Designing a minibinder for a nuclear transport factor 2 family protein

A histidine, the first of an adjacent pair on a target strand, offers the starting minibinder hydrogen bonds through both backbone and side chain. The target is a nuclear transport factor 2 family protein from Enterobacteriaceae. The 87-residue binder pairs its first strand with that target strand and lays its first helix alongside.

Target sequence: MEGALAGVVERYLTMWAGGNSGVVPGLYHPAATLYAPGHCICTGEQDIGAQLSGYRASFADSETQLHHLIVRKDPHEPIRLSLRWSLLTWHDGYGKFGAPTRKPISITGISQLELRDGLIFREYLGIDELAIWSQIVN

Starting binder: SELVLDFPDNPLAAFADGDGDGRLAQRNNIQLITALLRLFERLDEDDEEEDERLIEEIRELAKKFDPETREEVERVVEEFERRKRER

Predicted starting complex, target first:
């Protein structure tokens, strides 16, 4: 389907910006796997949504900045993407990082995505959680 | 085939139109990124009129951004045109 790559990237970046209470429907393949910080491996749309909700619930709705994107589209291979993105936000909710402190938080994310059927089938997510905690406690 | 987008790490790029609160800038960023990805998806298509329409859309969107981002947009468009000629 024309526009499938653009649609996935749009929904992915919008997910991190917030404004919704969960994973955007139709973003992850039903059999997708997420490799998240802390050796967390989540399989399936429901488990992935719960994991990502922990991050999204911690922080105010914000703007997602895309800094770098590489897309590889090779014959007979899944489309692969690498993204470097960031959020400038606030610690204003209960989630992965304890009770809200209302401190400003800068987050950088690195995501590697593999697509199948226009949906995310595999994701490696890098977020420096120690840096987030450092901003909260200092 | 491969697409690379490399945007400046400049907060003002997100606020090129002077919005100040960032919501308009976020919408503009998403529109530009998705348009560039749509262009990349057209490398295997044979509709020059549609390609040209999308390139014009991209250039209009880019006017809302700082000069460094506009230069990156032009690089991507020129690379697209080069790859189309080499097919």
């Amino acid at each position: 389907m024309e526009g499938a790559l653009a649609g996935v990237v749009e929904r992915y970046l919008t997910m991190w910006a917030g404004g919704n209470s969960g994973v955007v429907p139709g973003l992850y393949h039903p059999a997708a796997t997420l490799y998240a910080p802390g050796h967390c491996i989540c399989t399936g749309e429901q488990d992935i949504g719960a994991q990502l909700s922990g991050y999204r619930a911690s922080f105010a709705d914000s703007e997602t900045q895309l800094h770098h994107l590489i897309v590889r589209k090779d014959p007979h291979e899944p489309i692969r993407l690498s993204l470097r993105w960031s959020l400038l936000t606030w610690h204003d909710g209960y989630g992965k990082f304890g009770a809200p402190t209302r401190k400003p938080i800068s987050i950088t994310g690195i995501s590697q995505l593999e697509l199948r059927d226009g949906l995310i089938f595999r994701e490696y997510l890098g977020i420096d959680e120690l840096a987030i905690w450092s901003q909260i406690v200092n | 085939s491969e697409l690379v987008l490399d945007f400046p790490d400049n907060p003002l790029a997100a606020f090129a139109d002077g919005d100040g609160d960032g919501r308009l800038a976020q919408r503009n960023n998403i529109q530009l990124i998705t348009a560039l990805l749509r262009l990349f998806e057209r490398l295997d298509e044979d509709d020059e009129e549609e390609d040209e329409r999308l390139i014009e859309e991209i250039r209009e969107l880019a006017k809302k951004f700082d000069p460094e981002t506009r230069e990156e947009v032009e690089r991507v468009v020129e690379e697209f045109e080069r790859r189309k000629r080499e097919r």

All structures and binding effects here are model predictions, not experimental findings. Each variant makes one change to the baseline, the best design so far.

1. Problem: Is the P11→V variant predicted to bind worse than the baseline? Solution: Yes, far worse. Binder loop residue P11 only grazes target Q65, yet with valine the model cannot place the binder reliably. Contacts do not explain this; proline's rigid ring may hold the loop in shape. P11 stays.

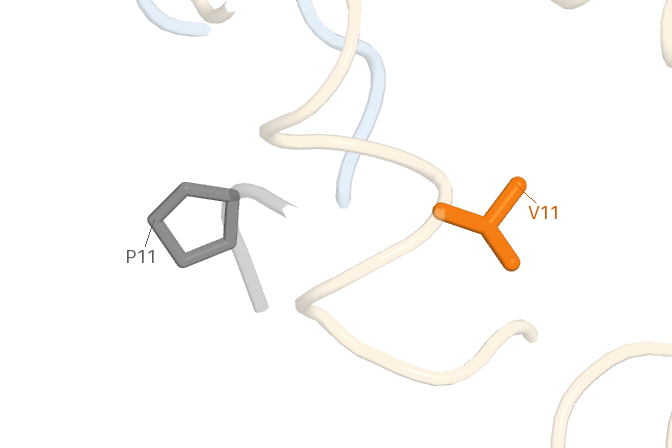
P11→V overlaid on the baseline pose, with the old side chain gray, the new one orange and no target residue (blue in other close-ups) near enough to draw. Each close-up shows one of several predicted models, with close polar atoms joined by dashes; the description keeps to bonds found in a majority of the models.

2. Problem: What is the expected binding outcome of N29→H? Solution: Likely improved. In the binder helix, N29 hardly reaches target Q65, whereas histidine rests against it and hydrogen-bonds to the target L66 backbone. The larger polar ring probably bridges the gap, outweighing the loss of binder I30's contact with target L13. H29 joins the baseline.

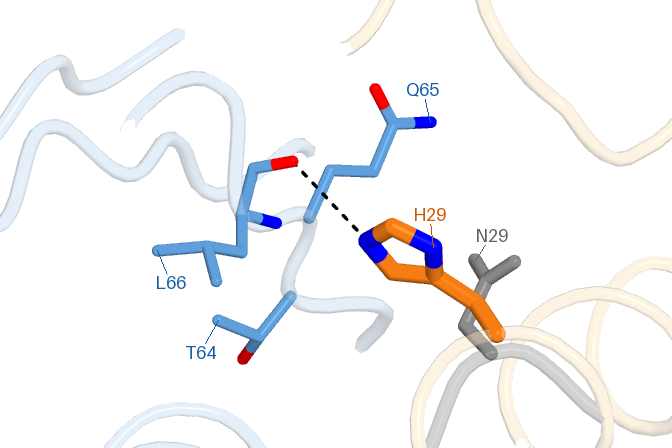
N29→H beside target T64, Q65 and L66.

3. Problem: Could you help me understand how A13→L affects recognition of the target? Solution: Predicted recognition is essentially the same. Neither side chain at this binder loop position makes lasting target contact, so the extra bulk seems to go unused. Binder D9 loses its hydrogen bond to target H67 at no evident cost. A13 stays.

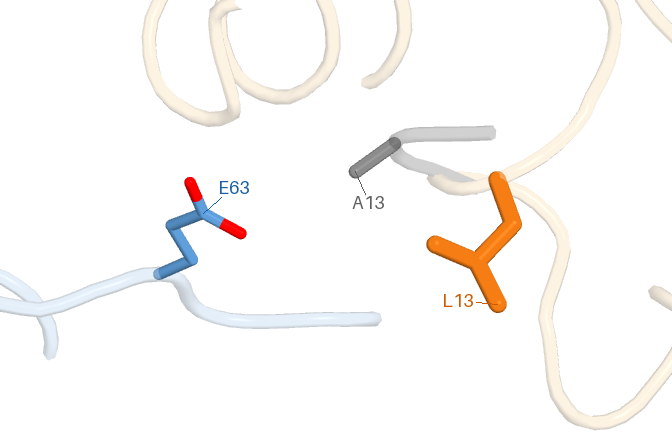
A13→L near target E63.

4. Problem: Is the R38→Y variant predicted to bind worse? Solution: Yes, worse. Binder helix residue R38 skims target A6, while tyrosine lies against target M1, E2 and G3. Binder E41 trades a backbone hydrogen bond at target G3 for one at A6, and the links from binder R42 to target E2 and binder D9 to target H67 disappear. The large ring may disturb these polar contacts. R38 stays.

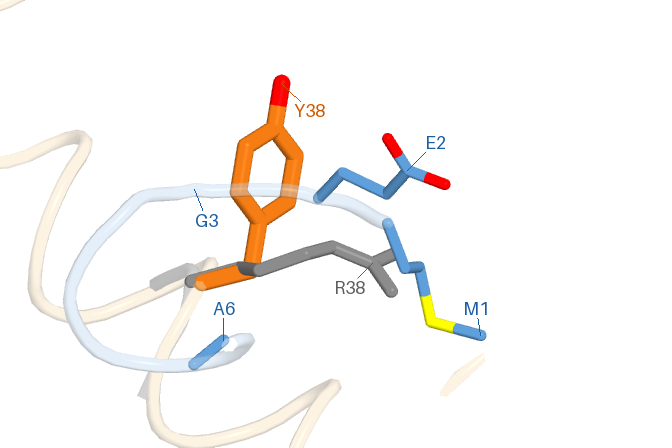
R38→Y with target M1, E2, G3 and A6.

5. Problem: What binding outcome is expected for I33→M? Solution: Likely much impaired. Both residues at this binder helix position touch target L66, but binder F7, H29 and F40 lose packing against target L66, Q65 and K73, respectively. A new salt bridge from binder E2 to target R72 does not compensate. Compact, branched isoleucine may seat the helix better than flexible methionine, and it is kept.

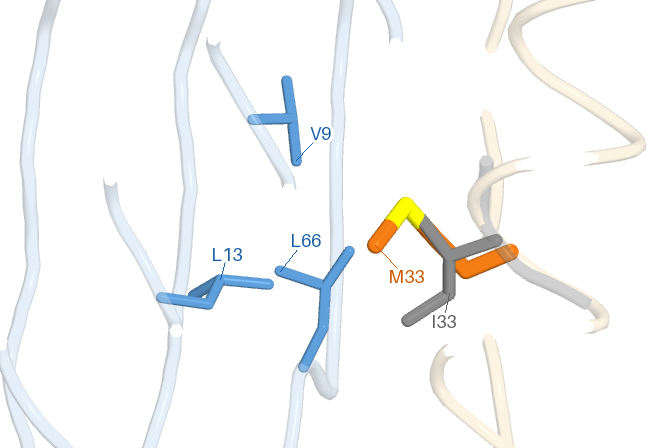
I33→M with target V9, L13 and L66.

6. Problem: How does E2→M affect recognition of the target? Solution: Modelled recognition looks much the same. In the binder strand, glutamate and methionine both lean on target I70, suggesting that this contact needs a long side chain more than a charge. Binder E2 stays.

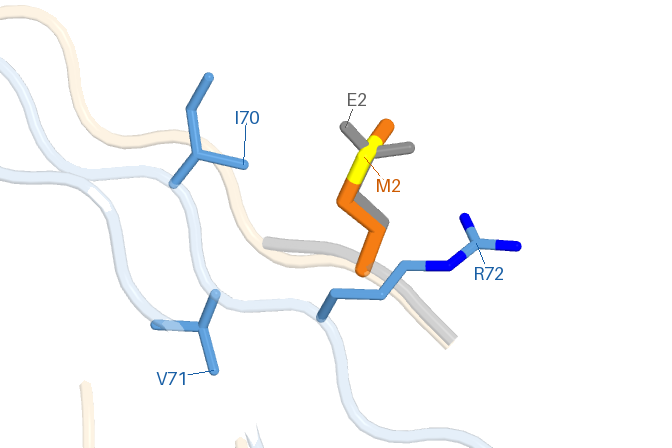
Binder E2→M with target I70, V71 and R72.

7. Problem: Is the E41→S variant computed to bind worse? Solution: Yes, worse. Binder helix residue E41 packs against target G3 and L5 and hydrogen-bonds to the backbone of G3, A4 and L5. Serine instead touches target E2 and bonds to its backbone, while binder F40 loses target L5. A carboxylate suits the free backbone NH groups at a helix's start, and serine is probably too short to substitute. E41 stays.

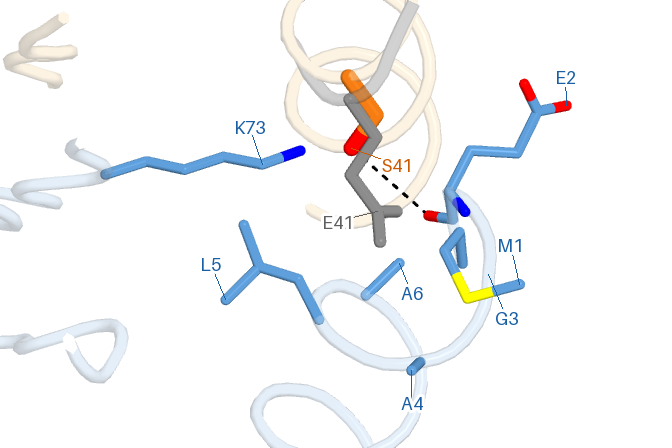
E41→S with target M1 through A6 and K73.

8. Problem: What is the expected effect of L37→V on binding? Solution: Likely improved. Valine in the binder helix keeps leucine's contacts with target L5, A6 and V9 but gives up L69. Binder I30 and I33 now reach target L13, and binder R38 settles against target A6. The smaller side chain may let the helices sit closer. V37 joins H29 in the baseline.

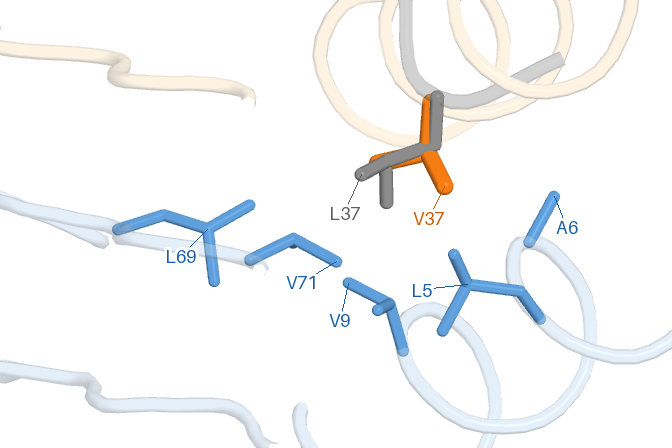
L37→V among target L5, A6, V9, L69 and V71.

9. Problem: What does D6→N do to recognition of the target? Solution: Predicted recognition is essentially unchanged. Aspartate and asparagine in the binder strand both rest on target H68. Their shapes are similar, and the charge appears unimportant. D6 stays.

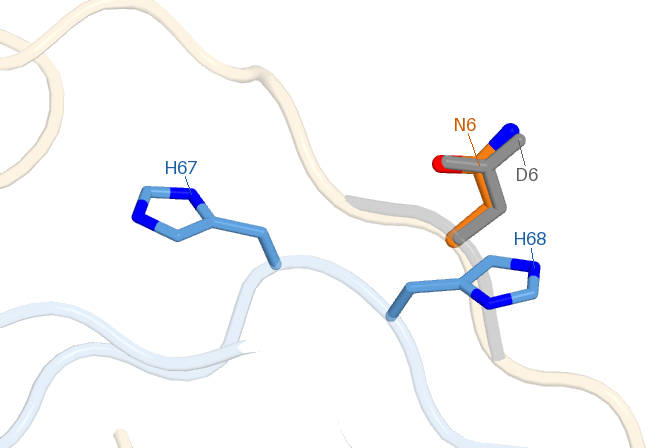
D6→N beside target H67 and H68.

10. Problem: Is the R23→K variant predicted to bind worse? Solution: No, they are comparable. Binder helix residue R23 forms a salt bridge with target D61, which lysine only brushes, while binder L12 gains contact with target Q65. This peripheral bridge seems dispensable. R23 stays.

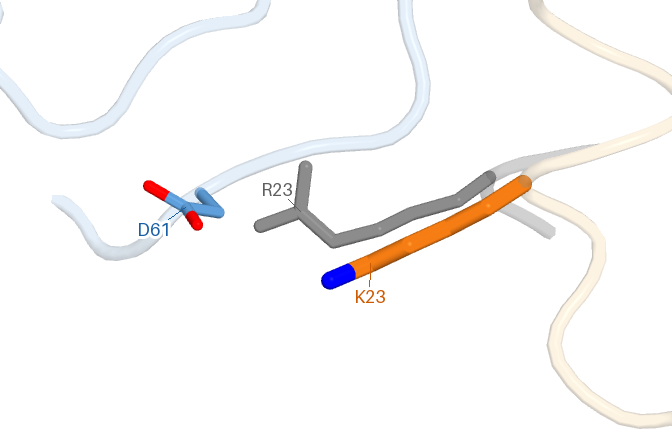
R23→K near target D61.

11. Problem: What binding outcome is expected for F7→M? Solution: Likely comparable to the baseline. This binder strand position keeps its backbone pairing with target H67, while side-chain packing moves from target L66 to H67. An aromatic ring appears optional. F7 stays.

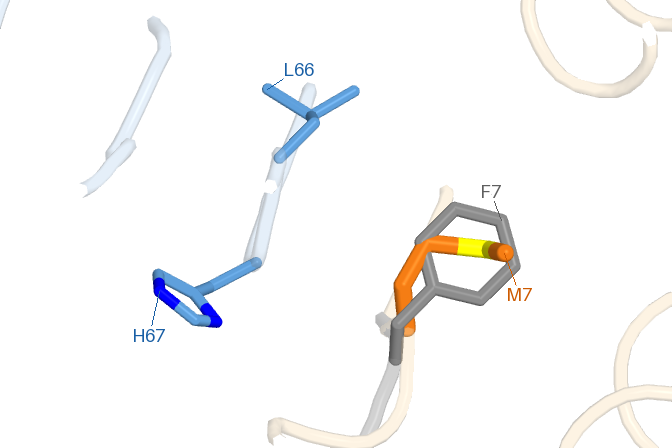
F7→M with target L66 and H67.

12. Problem: Can you explain the effect of G22→Y on recognition? Solution: Modelled recognition is about the same. Binder helix residue G22 scarcely meets target E63, whereas tyrosine lies against it. Binder L12 also gains target E63 and Q65, and binder E2 packs against target R72. Extra contact with these polar residues apparently adds little. G22 stays.

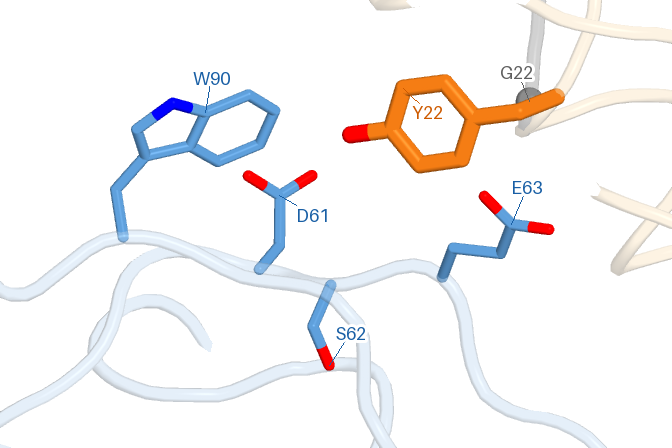
G22→Y with target D61, S62, E63 and W90.

13. Problem: Is the L3→E variant predicted to bind worse? Solution: Yes, far worse. Binder strand residue L3 pairs with the backbone of target V71 and packs against its side chain. With glutamate, no dependable binding arrangement emerges, plausibly because a charge cannot replace that hydrophobic packing. L3 stays.

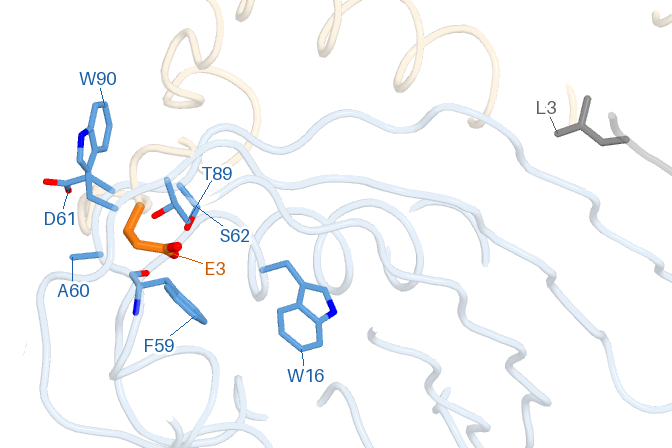
L3→E overlaid on the baseline pose, with target W16, F59 through S62, T89 and W90.

14. Problem: What is the expected binding outcome of R38→H? Solution: Likely comparable. In the binder helix, arginine's contact with target A6 gives way to histidine's packing and hydrogen bond with target E2. Unlike tyrosine on an earlier baseline, this smaller ring seems to leave neighboring contacts intact. R38 stays.

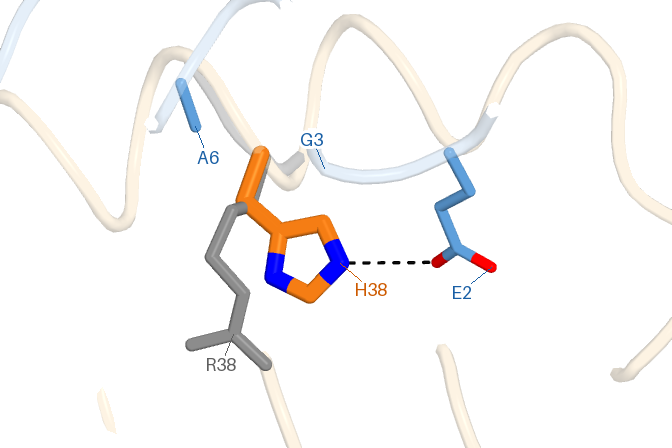
R38→H with target E2, G3 and A6.

15. Problem: How does Q26→K affect recognition? Solution: Predicted recognition looks essentially the same. Lysine in the binder helix keeps glutamine's contact with target E63 but drops its hydrogen bond to the target T64 backbone, while binder E2 gains packing against target R72. The lost bond appears nonessential. Q26 stays.

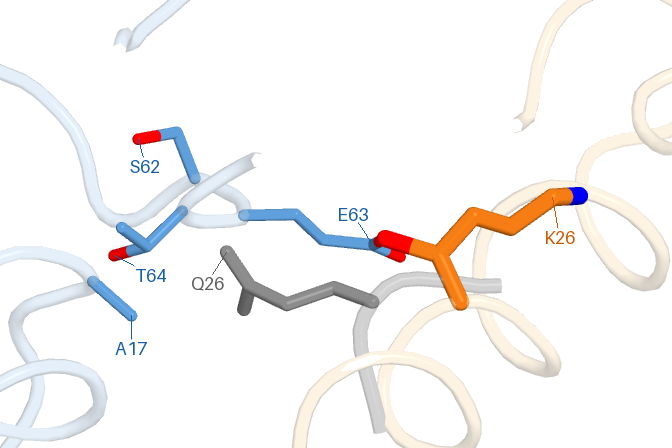
Q26→K with target A17, S62, E63 and T64.

16. Problem: Is the L3→V variant computed to bind worse? Solution: Yes, far worse. Valine preserves the binder strand's backbone pairing with target V71 but loses the side-chain packing. Binder F40 also loses target L5, V71 and K73. Leucine's reach, and not just its hydrophobicity, probably holds this cluster together. L3 stays.

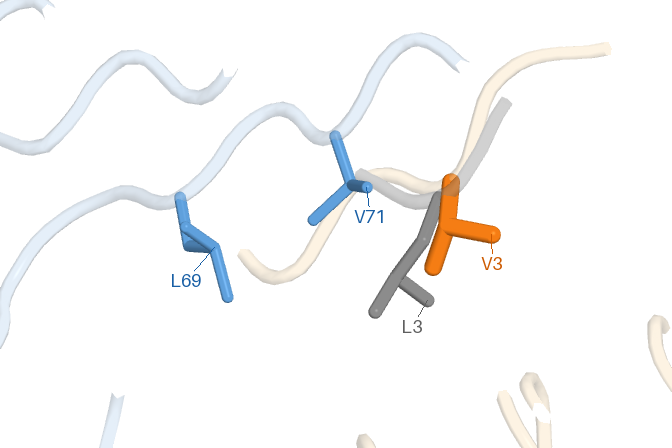
L3→V beside target L69 and V71.

17. Problem: What binding outcome is expected for L5→V? Solution: Likely comparable. Valine in the binder strand retains both backbone pairing and packing with target L69, and binder Q26 gains contact with target A17. A shorter hydrophobic side chain seems sufficient here. Binder L5 stays.

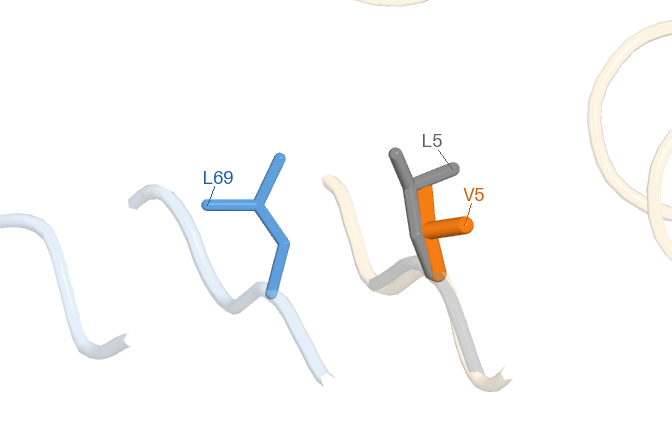
Binder L5→V against target L69.

18. Problem: What does L3→A do to recognition? Solution: Predicted recognition suffers severely. Leucine anchors the binder strand at target V71, but with alanine the model finds no convincing placement. As with glutamate and valine, the loss of leucine's hydrophobic packing is the likely cause. L3 stays.

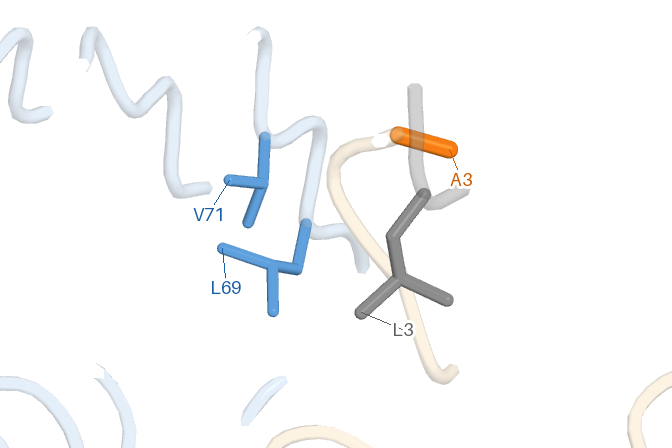
L3→A overlaid on the baseline pose, with target L69 and V71.

19. Problem: Is the E2→R variant predicted to bind worse? Solution: Yes, far worse. Binder strand residue E2 now rests on target I70 and forms a salt bridge with target R72; with arginine, the binder's position becomes uncertain. Since neutral methionine is tolerated on an earlier baseline, repulsion from R72 is a likelier cause than the missing bridge alone. Binder E2 stays.

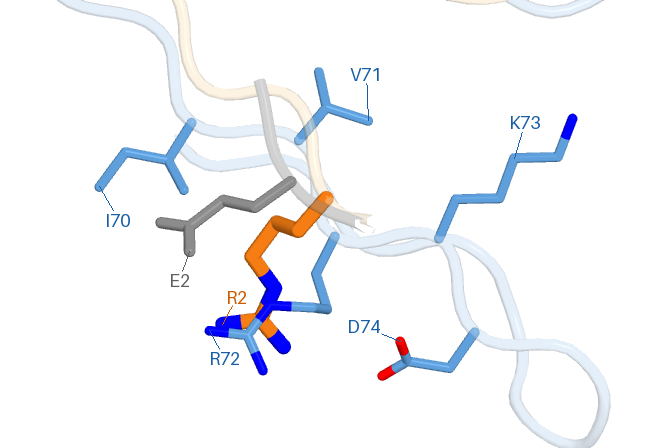
Binder E2→R overlaid on the baseline pose, with target I70 through D74.

The best design overall is N29→H/L37→V. It is predicted to bind far better than the start, with a confidently modelled interface.

Final binder: SELVLDFPDNPLAAFADGDGDGRLAQRNHIQLITALVRLFERLDEDDEEEDERLIEEIRELAKKFDPETREEVERVVEEFERRKRER

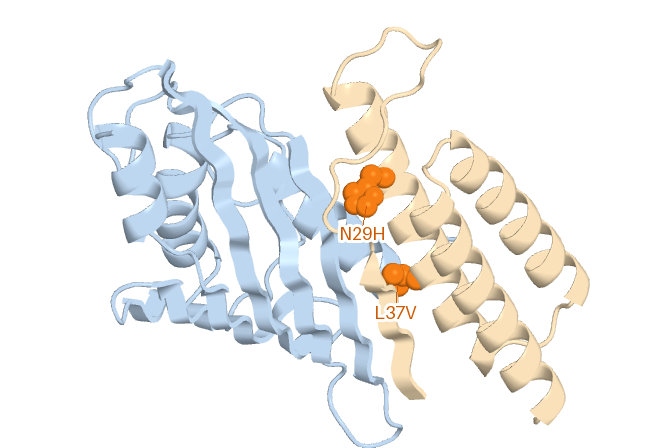
The final complex, with the target pale blue, the binder pale orange and the changed side chains as orange spheres.

The predictions favor a binder strand whose positions 1, 3, 5 and 7 pair with the backbone of target K73, V71, L69 and H67. Binder position 3 needs leucine's hydrophobic reach, while 5 accepts valine and 7 accepts methionine. Binder position 2 suits glutamate or methionine, and the following loop favors proline at 11.

Along the binder helix, the predictions favor histidine at 29 for target Q65 and the L66 backbone, isoleucine at 33 against target L13 and L66, and compact valine at 37 against target L5, A6 and V9. Glutamate at 41 caps the target's first helix. Binder F40, never itself changed, covers target L5, V71 and K73. Binder positions 6, 13, 22, 23 and 26 tolerate the changes tried without predicted gain.

The predictions argue against shortening or charging binder position 3, placing a positive charge opposite target R72, or using valine at binder position 11, methionine at 33, tyrosine at 38 or serine at 41.